The target is a bacterial isochorismatase-like domain-containing protein.

Target sequence: MLHQNALDQSRTALVVIDMQEAFRPKIADFAETASRIALMVEGAKLLGVPVLVTEQYPKGLGHTAEEIKAVLPDALGIIEKTAFSSCGASSFEDALRSTGARSILVCGIEAHICVNQTTHDLLARGFQVHILADCITARHQRNKAIALAKMQQSGAIPSSTEMALFELMRDAKHEQFKAIQRLIK

Starting minibinder: SELEARRRAILAALKAIFERDPELSLEVVEFLQWYFGDGDDASPEIVAYLDEMRRKAEERDRRRGIRR

Co-folded model of the target and the binder:
């Protein structure tokens, strides 16, 4: 018997929001957060979990951070947006729908701006949202704390990289368990 | 000097943005002023650079007849 808040590997997608190199010098823990996101992307690839990536104004602001870009699927289409919510880009909504996902793992920046607005839009559209707290950051940690609290109050589920990966596998007999275990170590 | 290194990194990032697209719209330049132009790491040099880029964008719009 599976609680409705447990992740289902076949109905989960990972969304990486606006984790772009231009923001690196303004966010103190950018490198650490980017490394956690890269780890989560590698885990998602091993488990066949679709990955969607958004970029804010990439023509001006450039592209996704090197730590993450190095591990992205080769043919991944980056979703460009000017809206703060990823749901403001019709290509994002189309891509998300095509995954068949019910549960969305959310990470990226900034916690209180694009992450917060995307999370609320996803919740309003009936998705279950898990917020990967170790994969979300902001210029000011107070804003991250406030954003996590608001998203949780609205029905988002607190999570983390390791928590989500183990929920997706459910069993140490999972064929990718040793690969995931090595990744996390 | 960690603050000084961070200020240099911010300025370098801004210069890379404008080098990538020297004709960024005024709206994007105003966003950059807002995002990078506040906080303890927004040095006078950073603020001056952003102000210069804004002035260039305003002049470009004026030459093209775009109203403000």
């Amino acid at each position: 018997m599976l609680h409705q808040n447990a992740l289902d590997q076949s109905r989960t997608a990972l969304v990486v929001i606006d984790m772009q190199e231009a923001f690196r010098p303004k966010i103190a823990d950018f490198a650490e957060t980017a490394s956690r996101i890269a780890l989560m992307v590698e885990g998602a690839k091993l488990l066949g979990v679709p990955v969607l990536v958004t970029e804010q104004y990439p023509k001006g602001l450039g592209h996704t951070a090197e730590e993450i870009k190095a591990v992205l699927p080769d043919a991944l289409g980056i979703i460009e947006k000017t809206a703060f919510s990823s749901c403001g880009a019709s290509s994002f909504e189309d891509a998300l729908r095509s995954t068949g996902a019910r549960s969305i793992l959310v990470c990226g920046i900034e916690a209180h701006i694009c992450v917060n607005q995307t999370t609320h839009d996803l919740l309003a559209r009936g998705f279950q949202v898990h917020i990967l707290a170790d994969c979300i950051t902001a210029r000011h940690q107070r804003n991250k704390a406030i954003a996590l609290a608001k998203m949780q109050q609205s029905g988002a589920i607190p999570s983390s990289t390791e928590m989500a990966l183990f929920e997706l596998m459910r069993d140490a007999k999972h064929e990718q368990f040793k690969a995931i275990q090595r990744l996390i170590k | 000097s960690e603050l000084e290194a961070r200020r240099r990194a911010i300025l370098a990032a801004l210069k890379a943005i404008f080098e990538r697209d020297p004709e960024l719209s005024l709206e994007v330049v105003e966003f950059l002023q807002w995002y990078f132009g506040d906080g303890d790491d927004a040095s006078p040099e950073i603020v001056a650079y952003l102000d210069e880029m804004r002035r260039k964008a305003e002049e470009r719009d004026r030459r093209r007849g775009i109203r403000r």

All structures and binding outcomes here are computed, and none has been checked by experiment.

Problem: Tyr35, in the binder's second helix, lies against target Phe23, Lys26, Glu110 and Arg139 and hydrogen-bonds to Glu110. What does Tyr35Lys do?

Solution: Predicted binding is much weaker, and no reliable placement emerges. A flexible, positive chain probably replaces the ring poorly between the target's lysine and arginine.

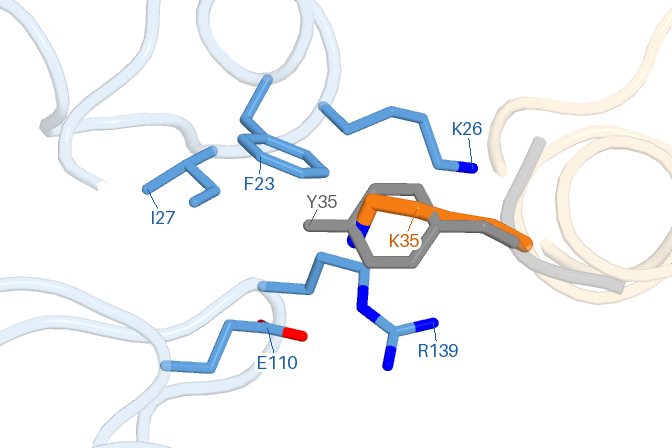
Tyr35Lys, overlaid on the earlier pose, near target Phe23, Lys26, Glu110 and Arg139, with the old side chain gray, the new orange and target residues blue. Only one of the repeated predictions is pictured each time, with dashes for its possible hydrogen bonds; the text follows the consensus of the predictions, so the two can differ.

Problem: Binder loop residue Asp41 forms a salt bridge with target Lys26. Can Asp41Asn stand in?

Solution: The mutation is computed to be strongly unfavorable, leaving the pose uncertain. Asparagine has nearly the same shape, so the missing charge is the likely cause.

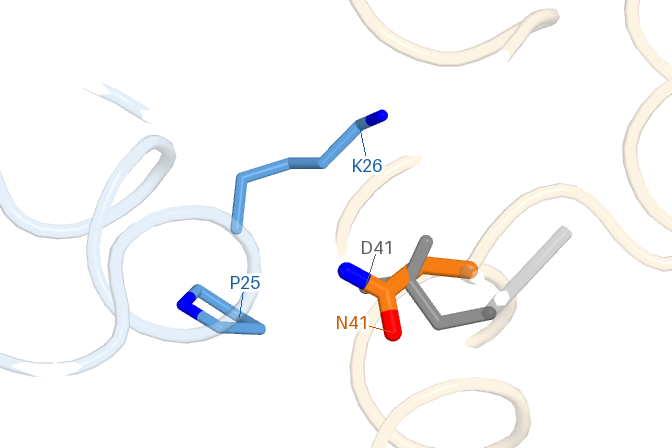
Asp41Asn beside target Pro25 and Lys26.

Problem: Binder Ala9, in the first helix, grazes target Pro25, while Phe36, in the second, rests on target Lys26. How do Ala9Leu and Phe36Val fare together?

Solution: Predicted binding is far weaker, with no dependable pose. Leucine may crowd the proline or valine may uncover the lysine; this candidate cannot distinguish the two.

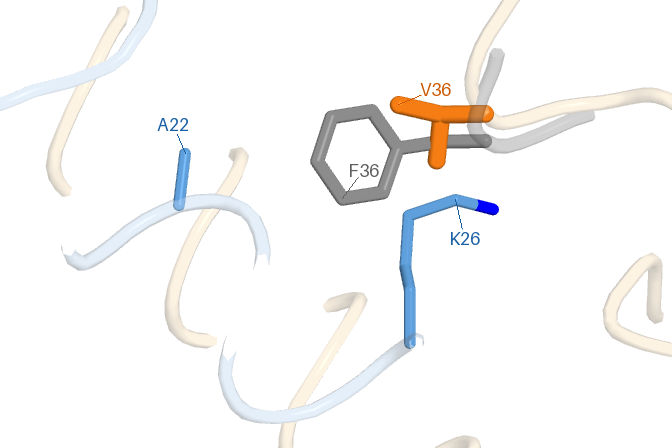
Phe36Val with target Ala22 and Lys26.

Problem: In the binder's first helix, Ile17 touches target Ala22 and Gly60. What follows from Ile17Asn?

Solution: Predicted binding weakens, and the placement becomes doubtful. A polar amide presumably suits this small, largely nonpolar patch poorly.

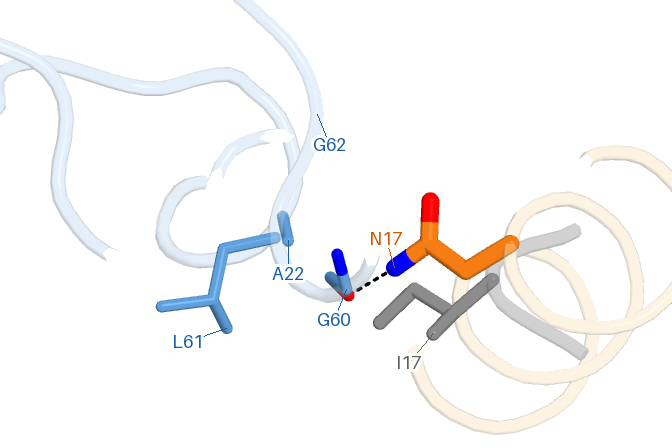
Ile17Asn near target Ala22, Gly60 and Leu61.

Problem: Ser25, in the loop between the binder's helices, makes no lasting target contact. Does Ser25Pro matter?

Solution: Predicted binding is stronger, and this candidate becomes the incumbent. The proline meets target Tyr57 and may also stiffen the loop. Binder Arg20 gains contact with target Lys59, while binder Ile10 leaves target Lys26.

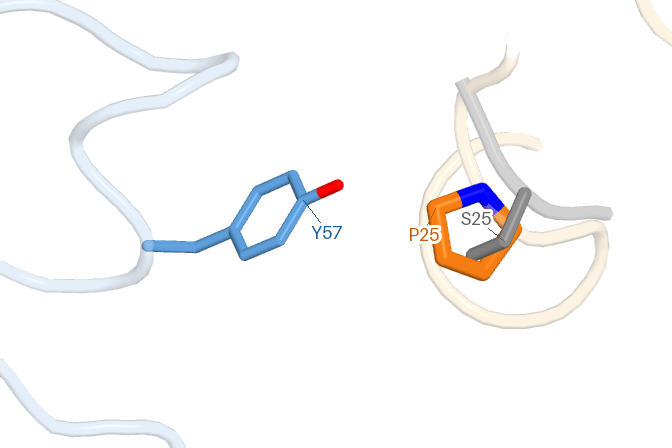
Ser25Pro next to target Tyr57.

Problem: Binder Ile17 now contacts target Ala22, Gly60 and Leu61. What about Ile17Tyr?

Solution: This mutation is computed to be unfavorable. Tyrosine touches Ala22 and hydrogen-bonds to Gly60's backbone, but binder Arg20 loses its own bond there and its contacts with target Lys59 and Gly62. The bulky ring seems to shift the helix, and new contacts from binder Arg6 and Ala13 do not compensate.

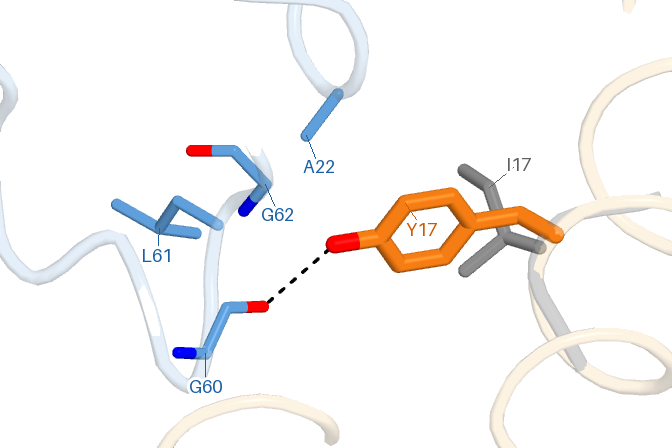
Ile17Tyr near target Ala22, Gly60 and Leu61, with the old binder overlaid on the new pose.

Problem: One helical turn from Ile17, binder Arg20 lies along target Lys59, Gly60 and Gly62, hydrogen-bonding to Gly60's backbone. What happens with Ile17Val plus Arg20Ala?

Solution: Predicted binding is much weaker, and the binder finds no convincing position. Alanine cannot supply arginine's hydrogen bond, a plausible cause, although both mutations remove material.

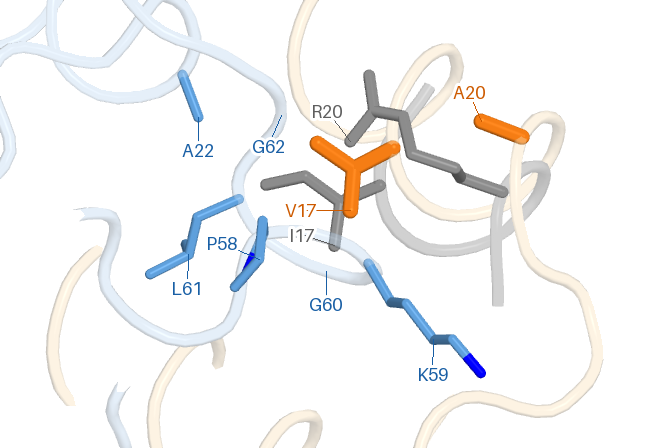
Ile17Val and Arg20Ala facing target Ala22, Lys59, Gly60 and Gly62.

Problem: Binder loop residue Leu24 leans on target Tyr57. How does Leu24Gln compare?

Solution: Predicted binding is essentially unchanged, so the incumbent stays. Glutamine hydrogen-bonds to Tyr57, while binder Asp21 trades its bond to that tyrosine for a salt bridge with target Lys59. Gains and losses apparently cancel.

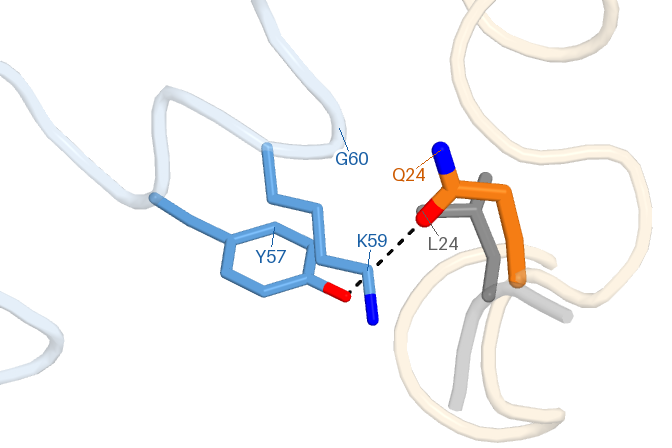
Leu24Gln with target Tyr57 and Lys59.

Problem: Binder Ala13, in the first helix, brushes target Ala22 and Pro25; Gln33, in the second, has no consistent contact. What do Ala13Glu and Gln33Arg bring?

Solution: The pair is computed to be about neutral and is not kept. Glu13 reaches Ala22 and binder Phe31 settles against target Phe23, but binder Arg20 loses target Lys59. Neither new charge finds a partner on the target, which may explain the tie.

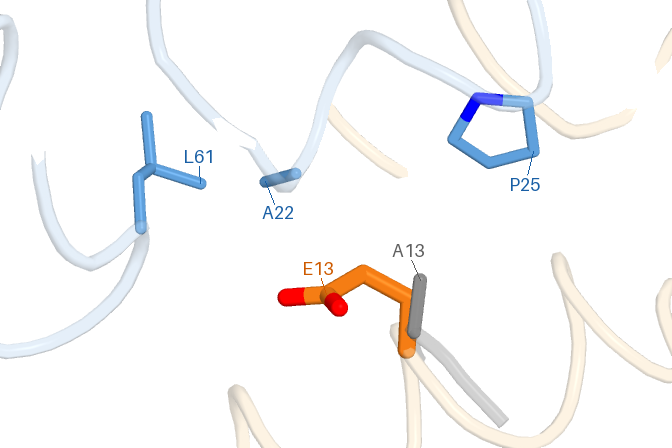
Ala13Glu near target Ala22 and Pro25.

Problem: Binder Leu24 and second-helix Val28 both touch target Tyr57, and Phe31 only skims target Phe23. What comes of combining Leu24Gln, Val28Phe and Phe31Trp?

Solution: Predicted binding strengthens, and all three enter the incumbent. Phe28 spans target Tyr57, Gly60 and Leu61, Gln24 hydrogen-bonds to Tyr57 and the Lys59 backbone, and Trp31 lightly touches Phe23 and Leu61. Binder Asp21 pairs with Lys59 and Tyr35 bonds to target Arg139, though Ile17 loses Ala22 and Leu61. Since Leu24Gln alone is neutral, the larger rings probably contribute by filling space.

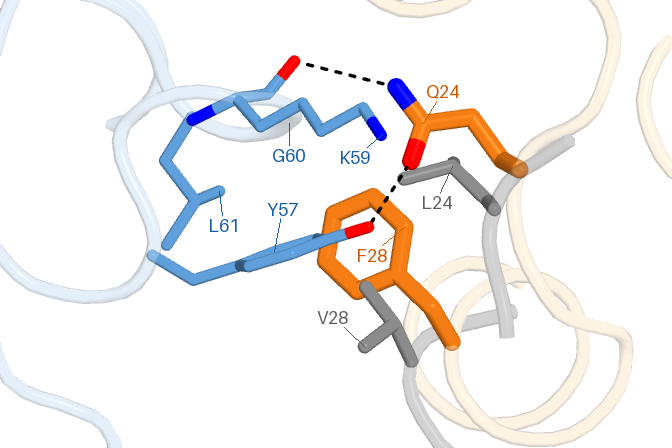
Leu24Gln and Val28Phe against target Tyr57, Lys59, Gly60 and Leu61.

Problem: Binder Ala13 sits at the fringe of target Ala22 and Pro25, and Ile17 now contacts only target Gly60. How do Ala13Val and Ile17Val perform?

Solution: The pair is computed to be favorable and carries forward. Val13 fits against Ala22 and Pro25, Val17 keeps Gly60, and binder Arg6 and Ala9 gain contact with Pro25. Redistributing nonpolar bulk may seat the helix better, though neither mutation is tested alone.

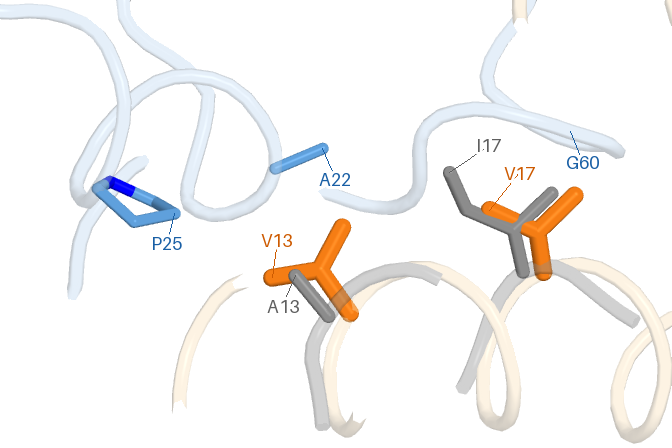
Ala13Val and Ile17Val with target Ala22, Pro25 and Gly60.

Problem: Binder Gln24 hydrogen-bonds to target Tyr57 and Lys59; Tyr35 lies against target Phe23, Lys26 and Arg139, bonding to the arginine. What is the effect of Gln24Pro with Tyr35Phe?

Solution: Predicted binding is weaker. Phe35 keeps the ring contacts but lacks the hydroxyl, and Pro24 merely grazes Tyr57. Hydrogen bonds lost at either position could be responsible, despite a new one from binder Asp21 to Tyr57.

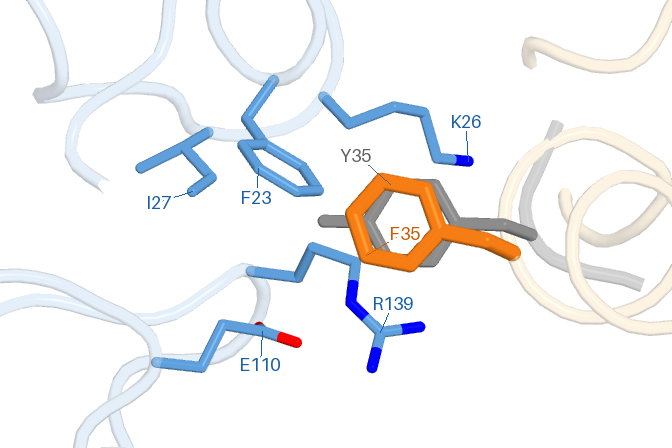
Tyr35Phe among target Phe23, Lys26 and Arg139.

Problem: Binder Arg20 bonds to the backbone of target Gly60 and touches Gly62. What does Arg20Ala do alone?

Solution: It is computed to be highly unfavorable. Alanine makes no stable contact, and binder Ala9 slips off target Pro25. Glycines leave the target's backbone accessible, and arginine likely anchors the helix there. This mutation could also account for the earlier result with Ile17Val.

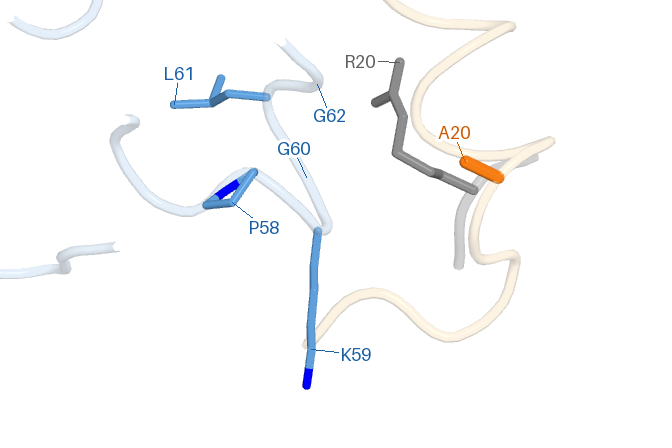
Arg20Ala opposite target Gly60 and Gly62.

Problem: In the binder's first helix, Arg6 touches target Pro25 and Val13 touches Ala22 and Pro25, while loop residue Gln24 bonds to target Tyr57 and Lys59. What about Arg6Lys, Val13Thr and Gln24Arg together?

Solution: Predicted binding is far weaker. Lys6 makes only glancing contact, Thr13 keeps valine's neighbors, and Arg24 rests on target Gly60 without glutamine's hydrogen bonds. Binder Asp21 loses its salt bridge to Lys59. A positive charge near that lysine may hurt, but the blame cannot be assigned.

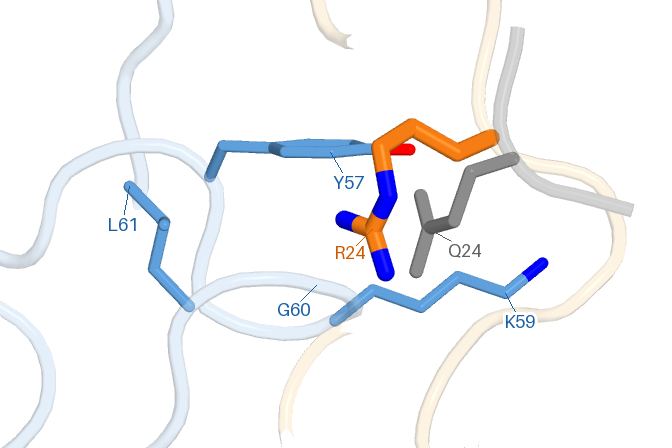
Gln24Arg near target Tyr57, Lys59 and Gly60.

Problem: Binder Gln24 bonds to target Tyr57 and Lys59, Tyr35 covers Phe23, Lys26 and Arg139, and Asp41 pairs with Lys26. Where do Gln24Met, Tyr35Ser and Asp41Met lead?

Solution: The combination is computed to be very unfavorable, with no trustworthy pose. It removes an amide, a ring and a charge, and any of these losses might matter.

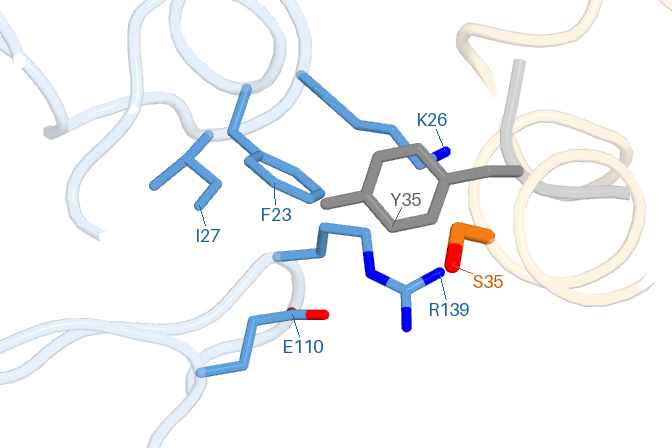
Tyr35Ser with target Phe23, Lys26 and Arg139.

Problem: Binder Tyr35 hydrogen-bonds to target Arg139, and loop residue Asp38 lightly touches target Lys26. How do Tyr35His and Asp38Ser fare?

Solution: Predicted binding is much weaker. His35 retains tyrosine's neighbors and gains a backbone hydrogen bond to Lys26, but loses the bond to Arg139. Ser38 still grazes Lys26, which binder Ile10 leaves. The smaller ring or the lost negative charge may be responsible, though the contacts hardly explain so large a drop.

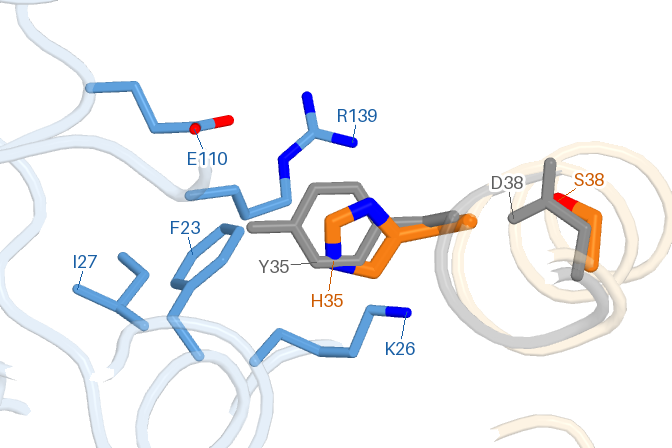
Tyr35His and Asp38Ser around target Phe23, Lys26 and Arg139.

Problem: Binder Arg20 holds the target at Gly60 and Gly62. What happens with Arg20Lys, which has the same charge?

Solution: The swap is computed to be unfavorable. Lysine only brushes target His63, and the bond to Gly60 disappears. Arginine's reach and flat, hydrogen-bonding tip appear to matter beyond charge.

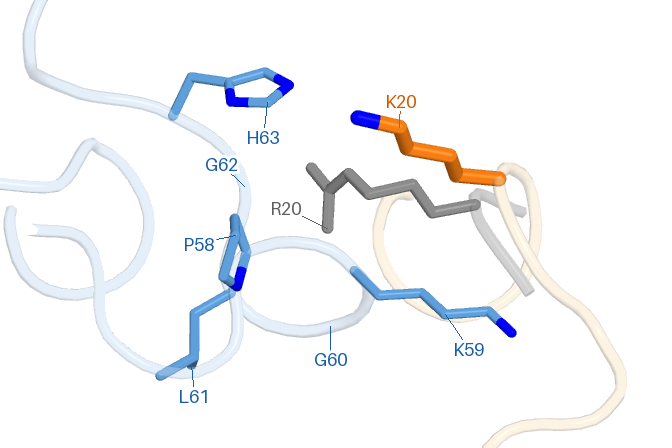
Arg20Lys near target Gly60, Gly62 and His63.

Problem: Binder Phe28 spreads across target Tyr57, Gly60 and Leu61. What does the reversion Phe28Val do?

Solution: Predicted binding weakens. Valine reaches only Tyr57, and the hydrogen bonds from binder Gln24 to target Lys59 and from binder Tyr35 to target Arg139 vanish. The ring evidently contributes, perhaps by both covering the surface and positioning its neighbors.

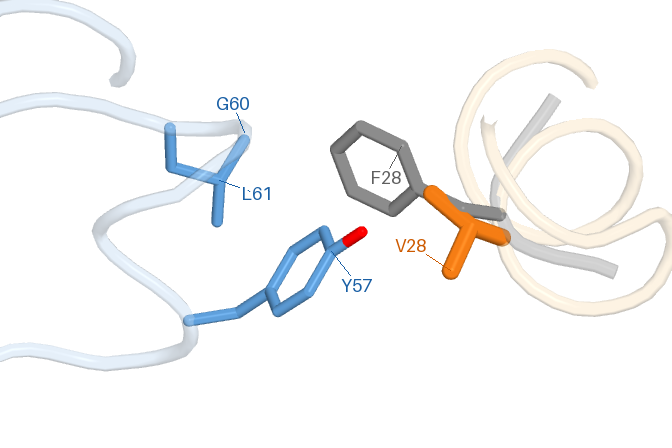
Phe28Val beside target Tyr57, Gly60 and Leu61.

The best design overall carries Ala13Val, Ile17Val, Leu24Gln, Ser25Pro, Val28Phe and Phe31Trp. Its interface is confidently modelled, and its predicted binding is much stronger than the starting binder's.

Final sequence: SELEARRRAILAVLKAVFERDPEQPLEFVEWLQWYFGDGDDASPEIVAYLDEMRRKAEERDRRRGIRR

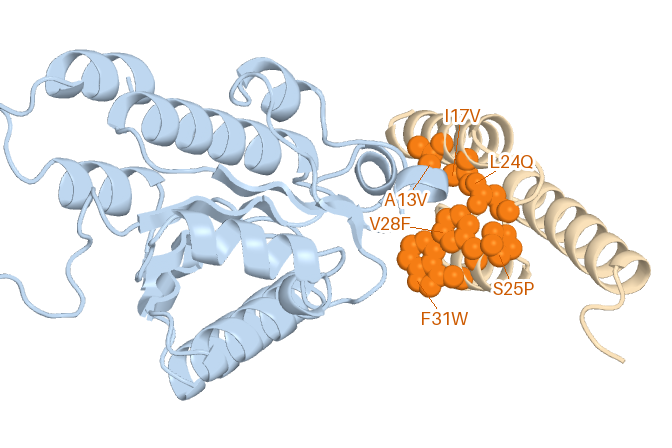
The final complex, with the target pale blue, the binder pale orange and side chains that differ from the start as orange spheres.

Around target Tyr57 to Gly62, the predictions favor arginine at binder position 20 to bond to the backbone, a phenylalanine ring at 28 and proline at 25. Binder Gln24 and Asp21 add polar contacts to Tyr57 and Lys59, and Trp31 meets Leu61, though their separate value is unproven. Compact nonpolar side chains at binder positions 13 and 17 suit target Ala22, Pro25 and Gly60.

Around target Phe23, Lys26 and Arg139, the predictions favor tyrosine at binder position 35 and a negative charge at 41, with Phe36 retained against Lys26. They disfavor neutralizing Asp41, replacing Tyr35, shrinking Phe28, putting an amide or a bulky ring at 17, and exchanging Arg20 even for lysine.